Mutating a nanobody against a rhodanese-related sulfurtransferase

The starting design is a nanobody (VHH) with no reliably predicted way of sitting on its target, a rhodanese-related sulfurtransferase from Aerococcaceae. All structures and binding outcomes here are computed, and none comes from a laboratory measurement.

Target sequence, possibly one domain of the protein: MEATISIQELYQKTQEGPLNIIDVRSKEEYGEGHIPGSKNLPLNELPKKYTTLSPHEDYYLVCHSSGRSKRAYQFLSKMNYNVTYATTGVPSWPGSLATD

Starting nanobody: QVQLQESGGGLVQAGGSLRLSCAASGNISDIIFMGWYRQAPGKEREFVASIIFFVFTLYADSVKGRFTISRDNAKNTVYLQMNSLKPEDTAVYYCAVETYNESSYGDEPDYWGQGTQVTVSS

Modelled complex:
């Protein structure tokens, strides 16, 4: 069974404390608006850069919808990372988006 | 802008083997997923097997141990070797591709082949 989370539940969790949110959209999409505090790791860079993530941390994966984050989830899970992916995407985020 | 050409379908007796091929052409540099889905009459299309990032293979539970996906490193071609075929493997098999630079807002691959019929008789 895949580890998934709704965007609304993810939002509520961010109100309770800091989370490791990875946005796997393009750099351009991320720059246009992203979940505050999230870090950008575009999906096409993941095979080269996944070792920058710690396998001892929990990560939440987001994209525009769920497709790219599901692909990232499949990769990182097989590499024994602790990952969950959002079933909807950044456009469904209930809060304000950042551009920083 | 990716074109897919499938081949290798046909009729085979239960226990037999078939090998499907899917060649990709066009703007292939951004491919992140290349694989196979199948659809039996009256059923939803289901995932079969894929290569993700040209390195990482995935299989549906129903085909593990019987089907093997592979690729030709010199070509943008993936193969699906189907062994120990069962009548329940009967379906139209579709090659599918997902690219990084396409805005996919759904859970569907970006490009699909025309499909090739696989029929397994008892």

Residues are numbered sequentially along each chain, with no antibody numbering scheme. Every mutation is in one of the nanobody's binding loops, the CDRs. Each trial is made from and compared with the working design, meaning the best one so far.

Trial 1. F53L+Y100D leaves predicted binding about the same. The mutations replace aromatic rings in CDR2 and CDR3 with a leucine and an aspartate. The nanobody cannot be placed reliably before or after, so there are no contacts to interpret, and the start remains the working design.

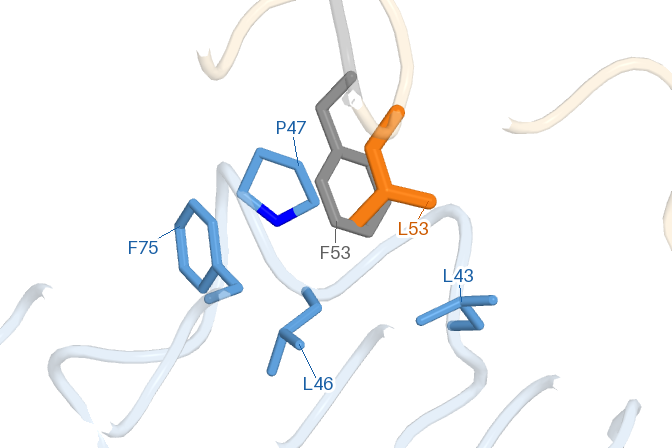
F53L with target L43, L46, P47 and F75; in close-ups the old side chain is gray, the new one orange and the target's residues blue. Dashes in these pictures mark polar contacts in a single prediction; only those that persist from model to model count as bonds in the text.

Trial 2. D107N makes no appreciable difference to the modelled interaction. Asparagine removes a negative charge from CDR3 while keeping nearly the same shape, but the nanobody's placement stays uncertain. The mutation is not kept.

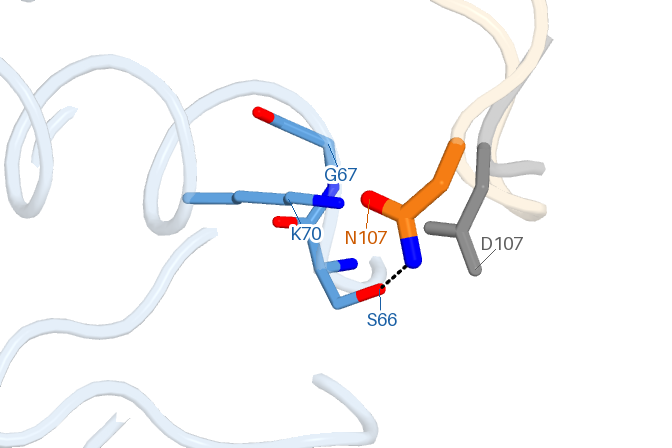
D107N with target S66, G67 and K70.

Trial 3. With I52L+V55I+Y105R+D107N, predicted binding is far stronger. A well-defined complex appears, with L52 in CDR2 lying against R71, Q74 and F75 on a target helix. Nanobody I55 only grazes target F75, R105 brushes target H64 and S65, and N107 has no consistent partner. The packing makes L52 a plausible contributor, but none of the mutations can be credited individually. All four enter the working design.

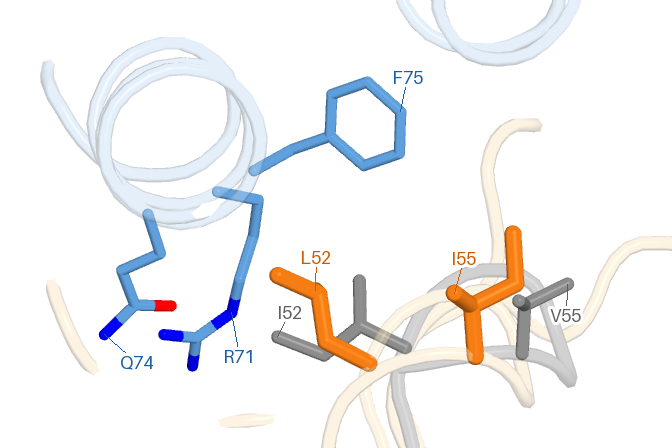
I52L and V55I with target R71, Q74 and F75.

Trial 4. F56H+R105L is predicted to impair binding severely. In the working design, F56 of CDR2 rests against target F75, K78 and M79, while R105 makes only light contact. After the mutations, the complex is no longer well defined. Polar histidine may suit that largely nonpolar patch poorly, although the loss of the arginine could also matter. Neither is kept.

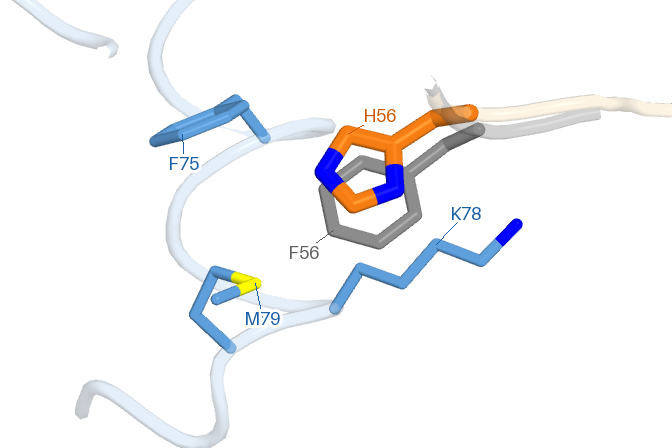
F56H with target F75, K78 and M79.

Trial 5. F33M makes the modelled interaction weaker. The CDR1 phenylalanine lies against target R71, whereas methionine finds no lasting contact, and nanobody L52 also loses its packing against target F75. Aromatic rings pair well with arginine, so in this design the ring may help hold both loops against the helix. F33 stays.

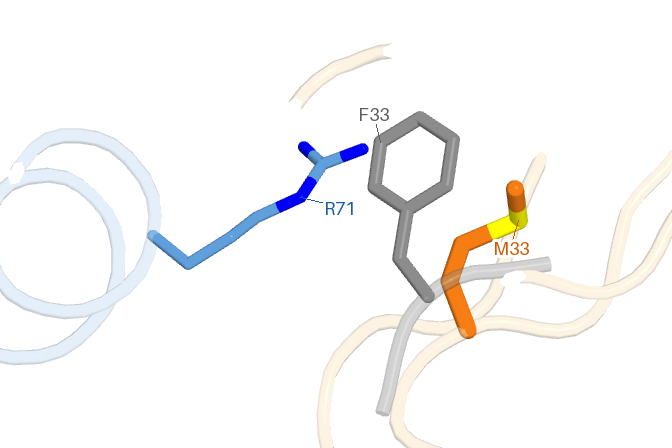
F33M with target R71.

Trial 6. The modelled interface deteriorates with S103F+S104P. In CDR3, S103 skims target E29, H64 and R68, and S104 makes a backbone hydrogen bond to target S65. The new F103 packs against target G67 and R68, but P104 has no stable contact, and nanobody L52 loses target Q74 and F75. Proline restricts the backbone and lacks an amide hydrogen, which may cost more than the ring gains. The pair is dropped.

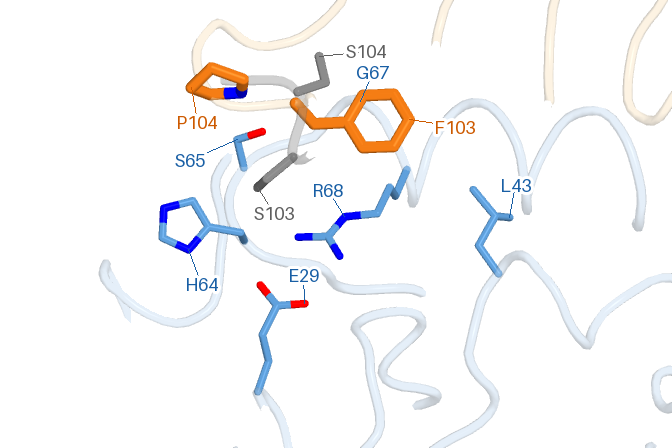
S103F and S104P with target E29, L43, H64, S65, G67 and R68.

Trial 7. F33L+Y100D weakens predicted binding. Leucine only just reaches target R71, where F33 packs properly. In CDR3, Y100 spans target P42, L43 and N44, while the shorter, charged aspartate retains only L43. Nanobody L52 again loses target Q74 and F75. Both mutations give up contact, so either could be responsible, and neither is carried forward.

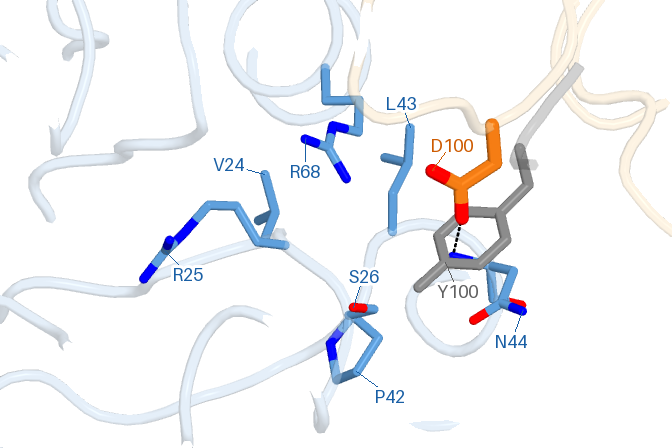
Y100D with target residues including P42, L43, N44 and R68.

Trial 8. With L52I+Y100P, the modelled interaction gets much weaker. The working design has L52 against target R71, Q74 and F75 and Y100 against target P42, L43 and N44, but the mutant has no dependable placement. Isoleucine, the starting residue at 52, branches closer to the backbone and may fit less well, while proline removes a ring's broad surface and could reshape CDR3. Their effects cannot be separated, and both are discarded.

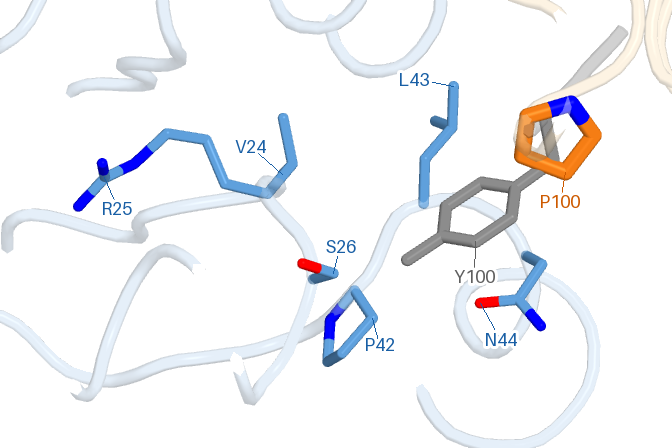
Y100P with target V24, R25, S26, P42, L43 and N44.

Trial 9. F56Y+E98T causes the modelled interface to deteriorate sharply. Tyrosine adds a hydroxyl to the ring facing target F75, K78 and M79, and threonine removes the salt bridge between CDR3's E98 and target R71. No clear binding arrangement remains. Losing the charge pair is a reasonable explanation, but so is forcing a polar group into the patch. The working design is unchanged.

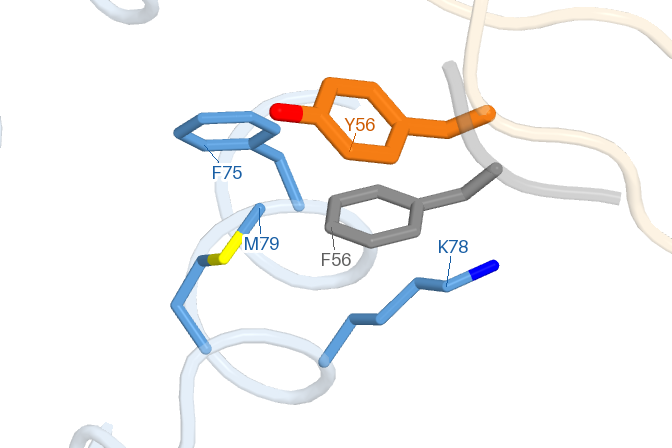
F56Y with target F75, K78 and M79.

Trial 10. I32L is predicted to impair binding. Both isomers at this CDR1 position pack against target L43 and R71, so the local contacts do not explain the result. Elsewhere, nanobody L52 loses its contact with target F75, which suggests a small shift in how the loops sit. I32 is retained.

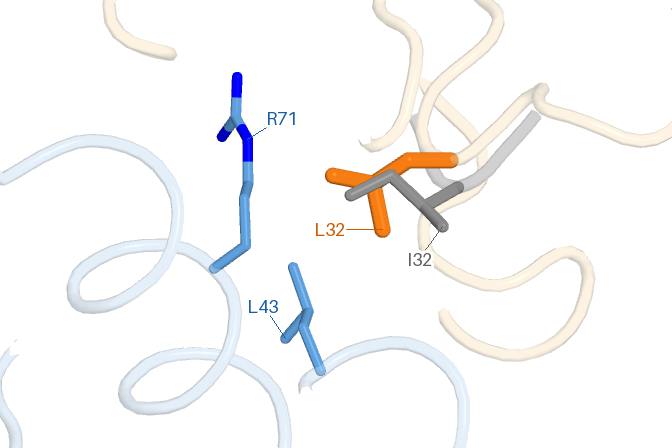
I32L with target L43 and R71.

Trial 11. Predicted binding is far weaker with F53L. The CDR2 phenylalanine bridges target L43 and P47 on one helical stretch and F75 on another, and with leucine the nanobody loses its defined position. Leucine is also hydrophobic, so the ring's size and flat shape probably matter, and F53 stays. The pair containing this mutation was neutral in trial 1, perhaps because there was no settled interface to lose.

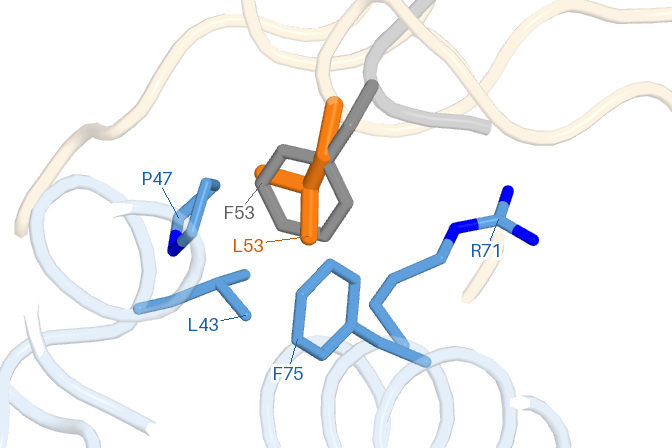
F53L with target L43, P47, R71 and F75.

Trial 12. F56W+Y100R makes the modelled interaction much weaker. Tryptophan adds bulk where F56 meets target F75, K78 and M79, and arginine puts a charge where Y100 covers target P42, L43 and N44. Crowding and poorly matched chemistry are both possible, but the mutant's placement is too uncertain to tell. Neither mutation is adopted.

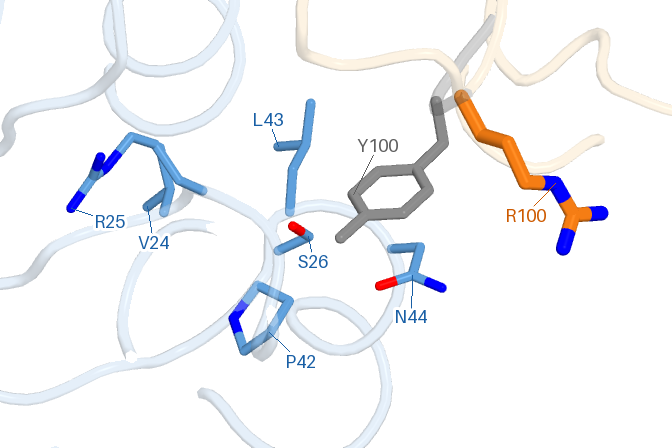
Y100R with target V24, R25, S26, P42, L43 and N44.

Trial 13. F56V is predicted to improve binding. Valine still reaches target F75, K78 and M79, and other nanobody residues gain packing: I55 against target F75, L58 against Q74 and E102 against S26. Nanobody I32 does lose target R71. A smaller nonpolar side chain may let CDR2 settle closer to the helix, which histidine, tyrosine and tryptophan might not allow, though those were only tried alongside other mutations. V56 joins the working design.

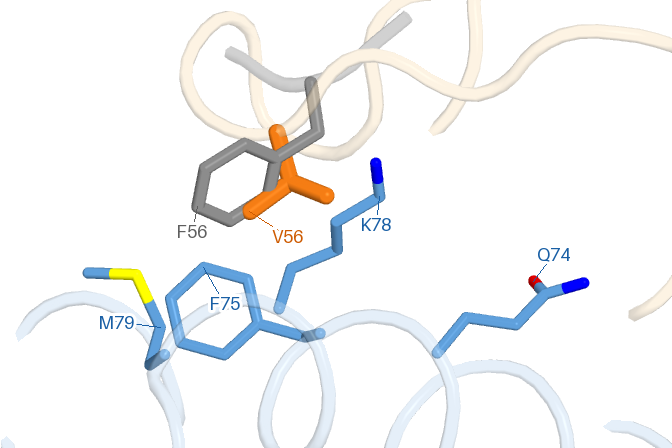
F56V with target Q74, F75, K78 and M79.

Trial 14. With I32L+F33M, the modelled interface improves. I32 now only grazes target L43, whereas L32 packs against both L43 and R71, and M33 keeps the R71 contact that F33 made. Nanobody F53 gains target L46. Nanobody E102 leaves target S26 and the like-charged E28 to pack and form a salt bridge with R68, although N107 loses a hydrogen bond to target R71. Each mutation was unfavorable alone, in trials 5 and 10, when position 56 was still phenylalanine. The reversal could come from pairing them, from V56, or from both. The two are carried forward.

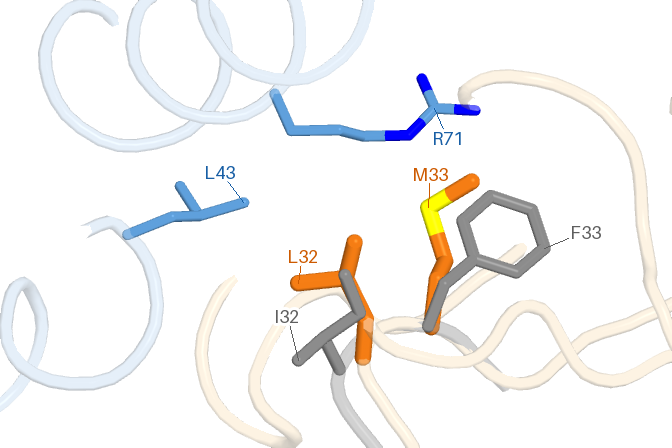
I32L and F33M with target L43 and R71.

Trial 15. L52K leaves predicted binding far weaker. Leucine sits among target R71, Q74 and F75, and with lysine no reliable complex is predicted. A positive charge is probably unwelcome beside R71, and the flexible chain may replace leucine's branched, nonpolar surface poorly. L52 stays.

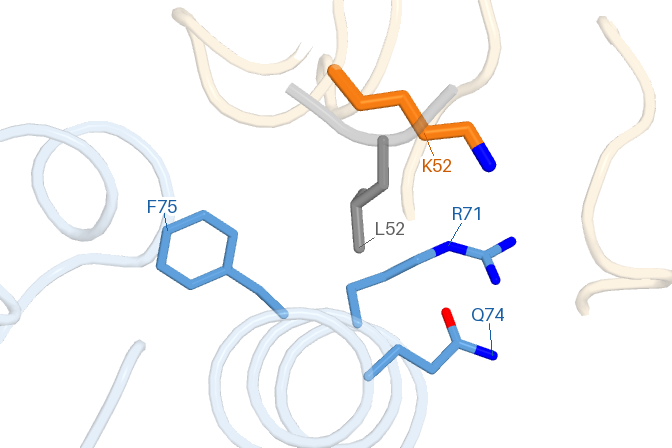
L52K with target R71, Q74 and F75.

Trial 16. The modelled interface deteriorates greatly with L32T+I55L+Y100R+N107R. All four positions make contact in the working design: L32 with target L43 and R71, I55 with F75, and Y100 with L43 and N44, while N107 packs against G67 and R71 and hydrogen-bonds to the G67 backbone. The mutant cannot be placed with confidence. Adding two arginines near target R68, K70 and R71 may cause repulsion, but altered packing could matter as much. None is kept.

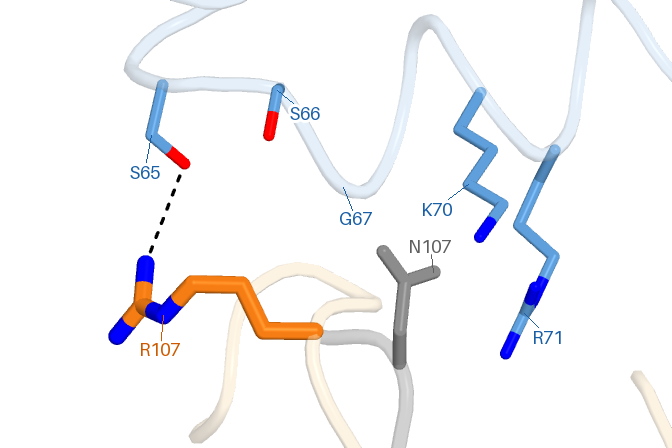
N107R with target S65, S66, G67, K70 and R71.

Trial 17. V56T+Y100D+E102P+N107D weakens the modelled interaction. Threonine, shaped like valine but polar, keeps target K78 and loses F75. D100 only skims target L43, N44 and R68, and P102 trades the salt bridge to target R68 for a backbone hydrogen bond. D107 loses the hydrogen bond to target G67 and just brushes K70 and R71, while nanobody F53 loses target L46. Neither new aspartate forms a salt bridge to offset these losses, though no single mutation can be blamed. The set is rejected.

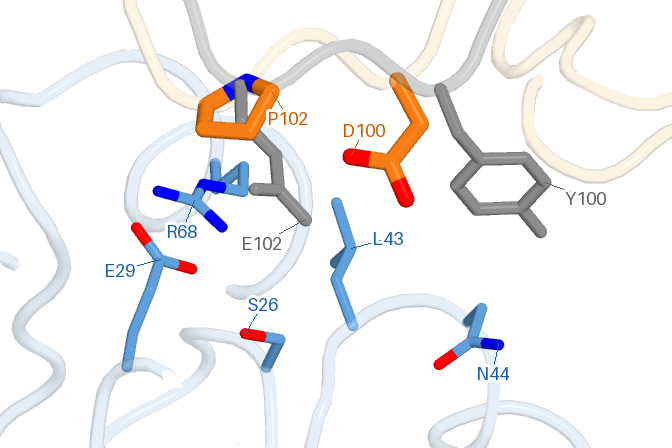
E102P and Y100D with target S26, E29, L43, N44 and R68.

The best design overall is the one from trial 14, which carries I32L+F33M+I52L+V55I+F56V+Y105R+D107N relative to the start. Its predicted binding is far stronger than the starting nanobody's, and its interface is modelled with confidence.

Final nanobody: QVQLQESGGGLVQAGGSLRLSCAASGNISDILMMGWYRQAPGKEREFVASILFFIVTLYADSVKGRFTISRDNAKNTVYLQMNSLKPEDTAVYYCAVETYNESSRGNEPDYWGQGTQVTVSS

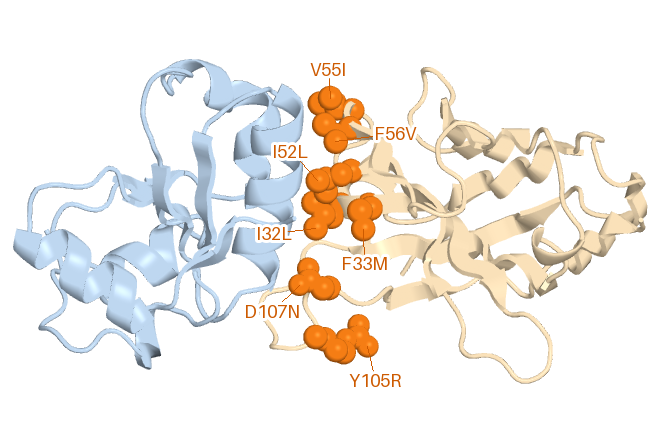
The whole final complex, with the target pale blue, the nanobody pale orange and side chains that differ from the start as orange spheres.

Against this target, the predictions favor a closely fitted hydrophobic CDR2 on the helical surface around target L43, R71, Q74, F75 and K78. Single mutations give the clearest support: leucine does far better than lysine at nanobody position 52, phenylalanine far better than leucine at 53, and compact valine better than phenylalanine at 56. Nanobody I55 and L58 extend the packing to target F75 and Q74, and T57 adds a backbone hydrogen bond to target K78. In CDR1, nonpolar L32 and M33 cover target L43 and R71, but they are favored only as a pair in the design containing V56.

Around that core, the favored CDR3 has acidic side chains at 98 and 102 to pair with target R71 and R68, an aromatic ring at 100 over target L43 and N44, and a neutral amide at 107 to bond with the target's G67 backbone. These preferences are less certain, since they rest on contacts and on trials with several mutations.

The predictions argue against a positive charge at nanobody position 52 and against losing the ring at 53. More tentatively, they disfavor polar or bulky residues at 56, charged residues at 100, and prolines at the CDR3 positions tried. They also suggest retesting conservative mutations once the surrounding fit has changed, because the same side chain can fare differently in a different setting.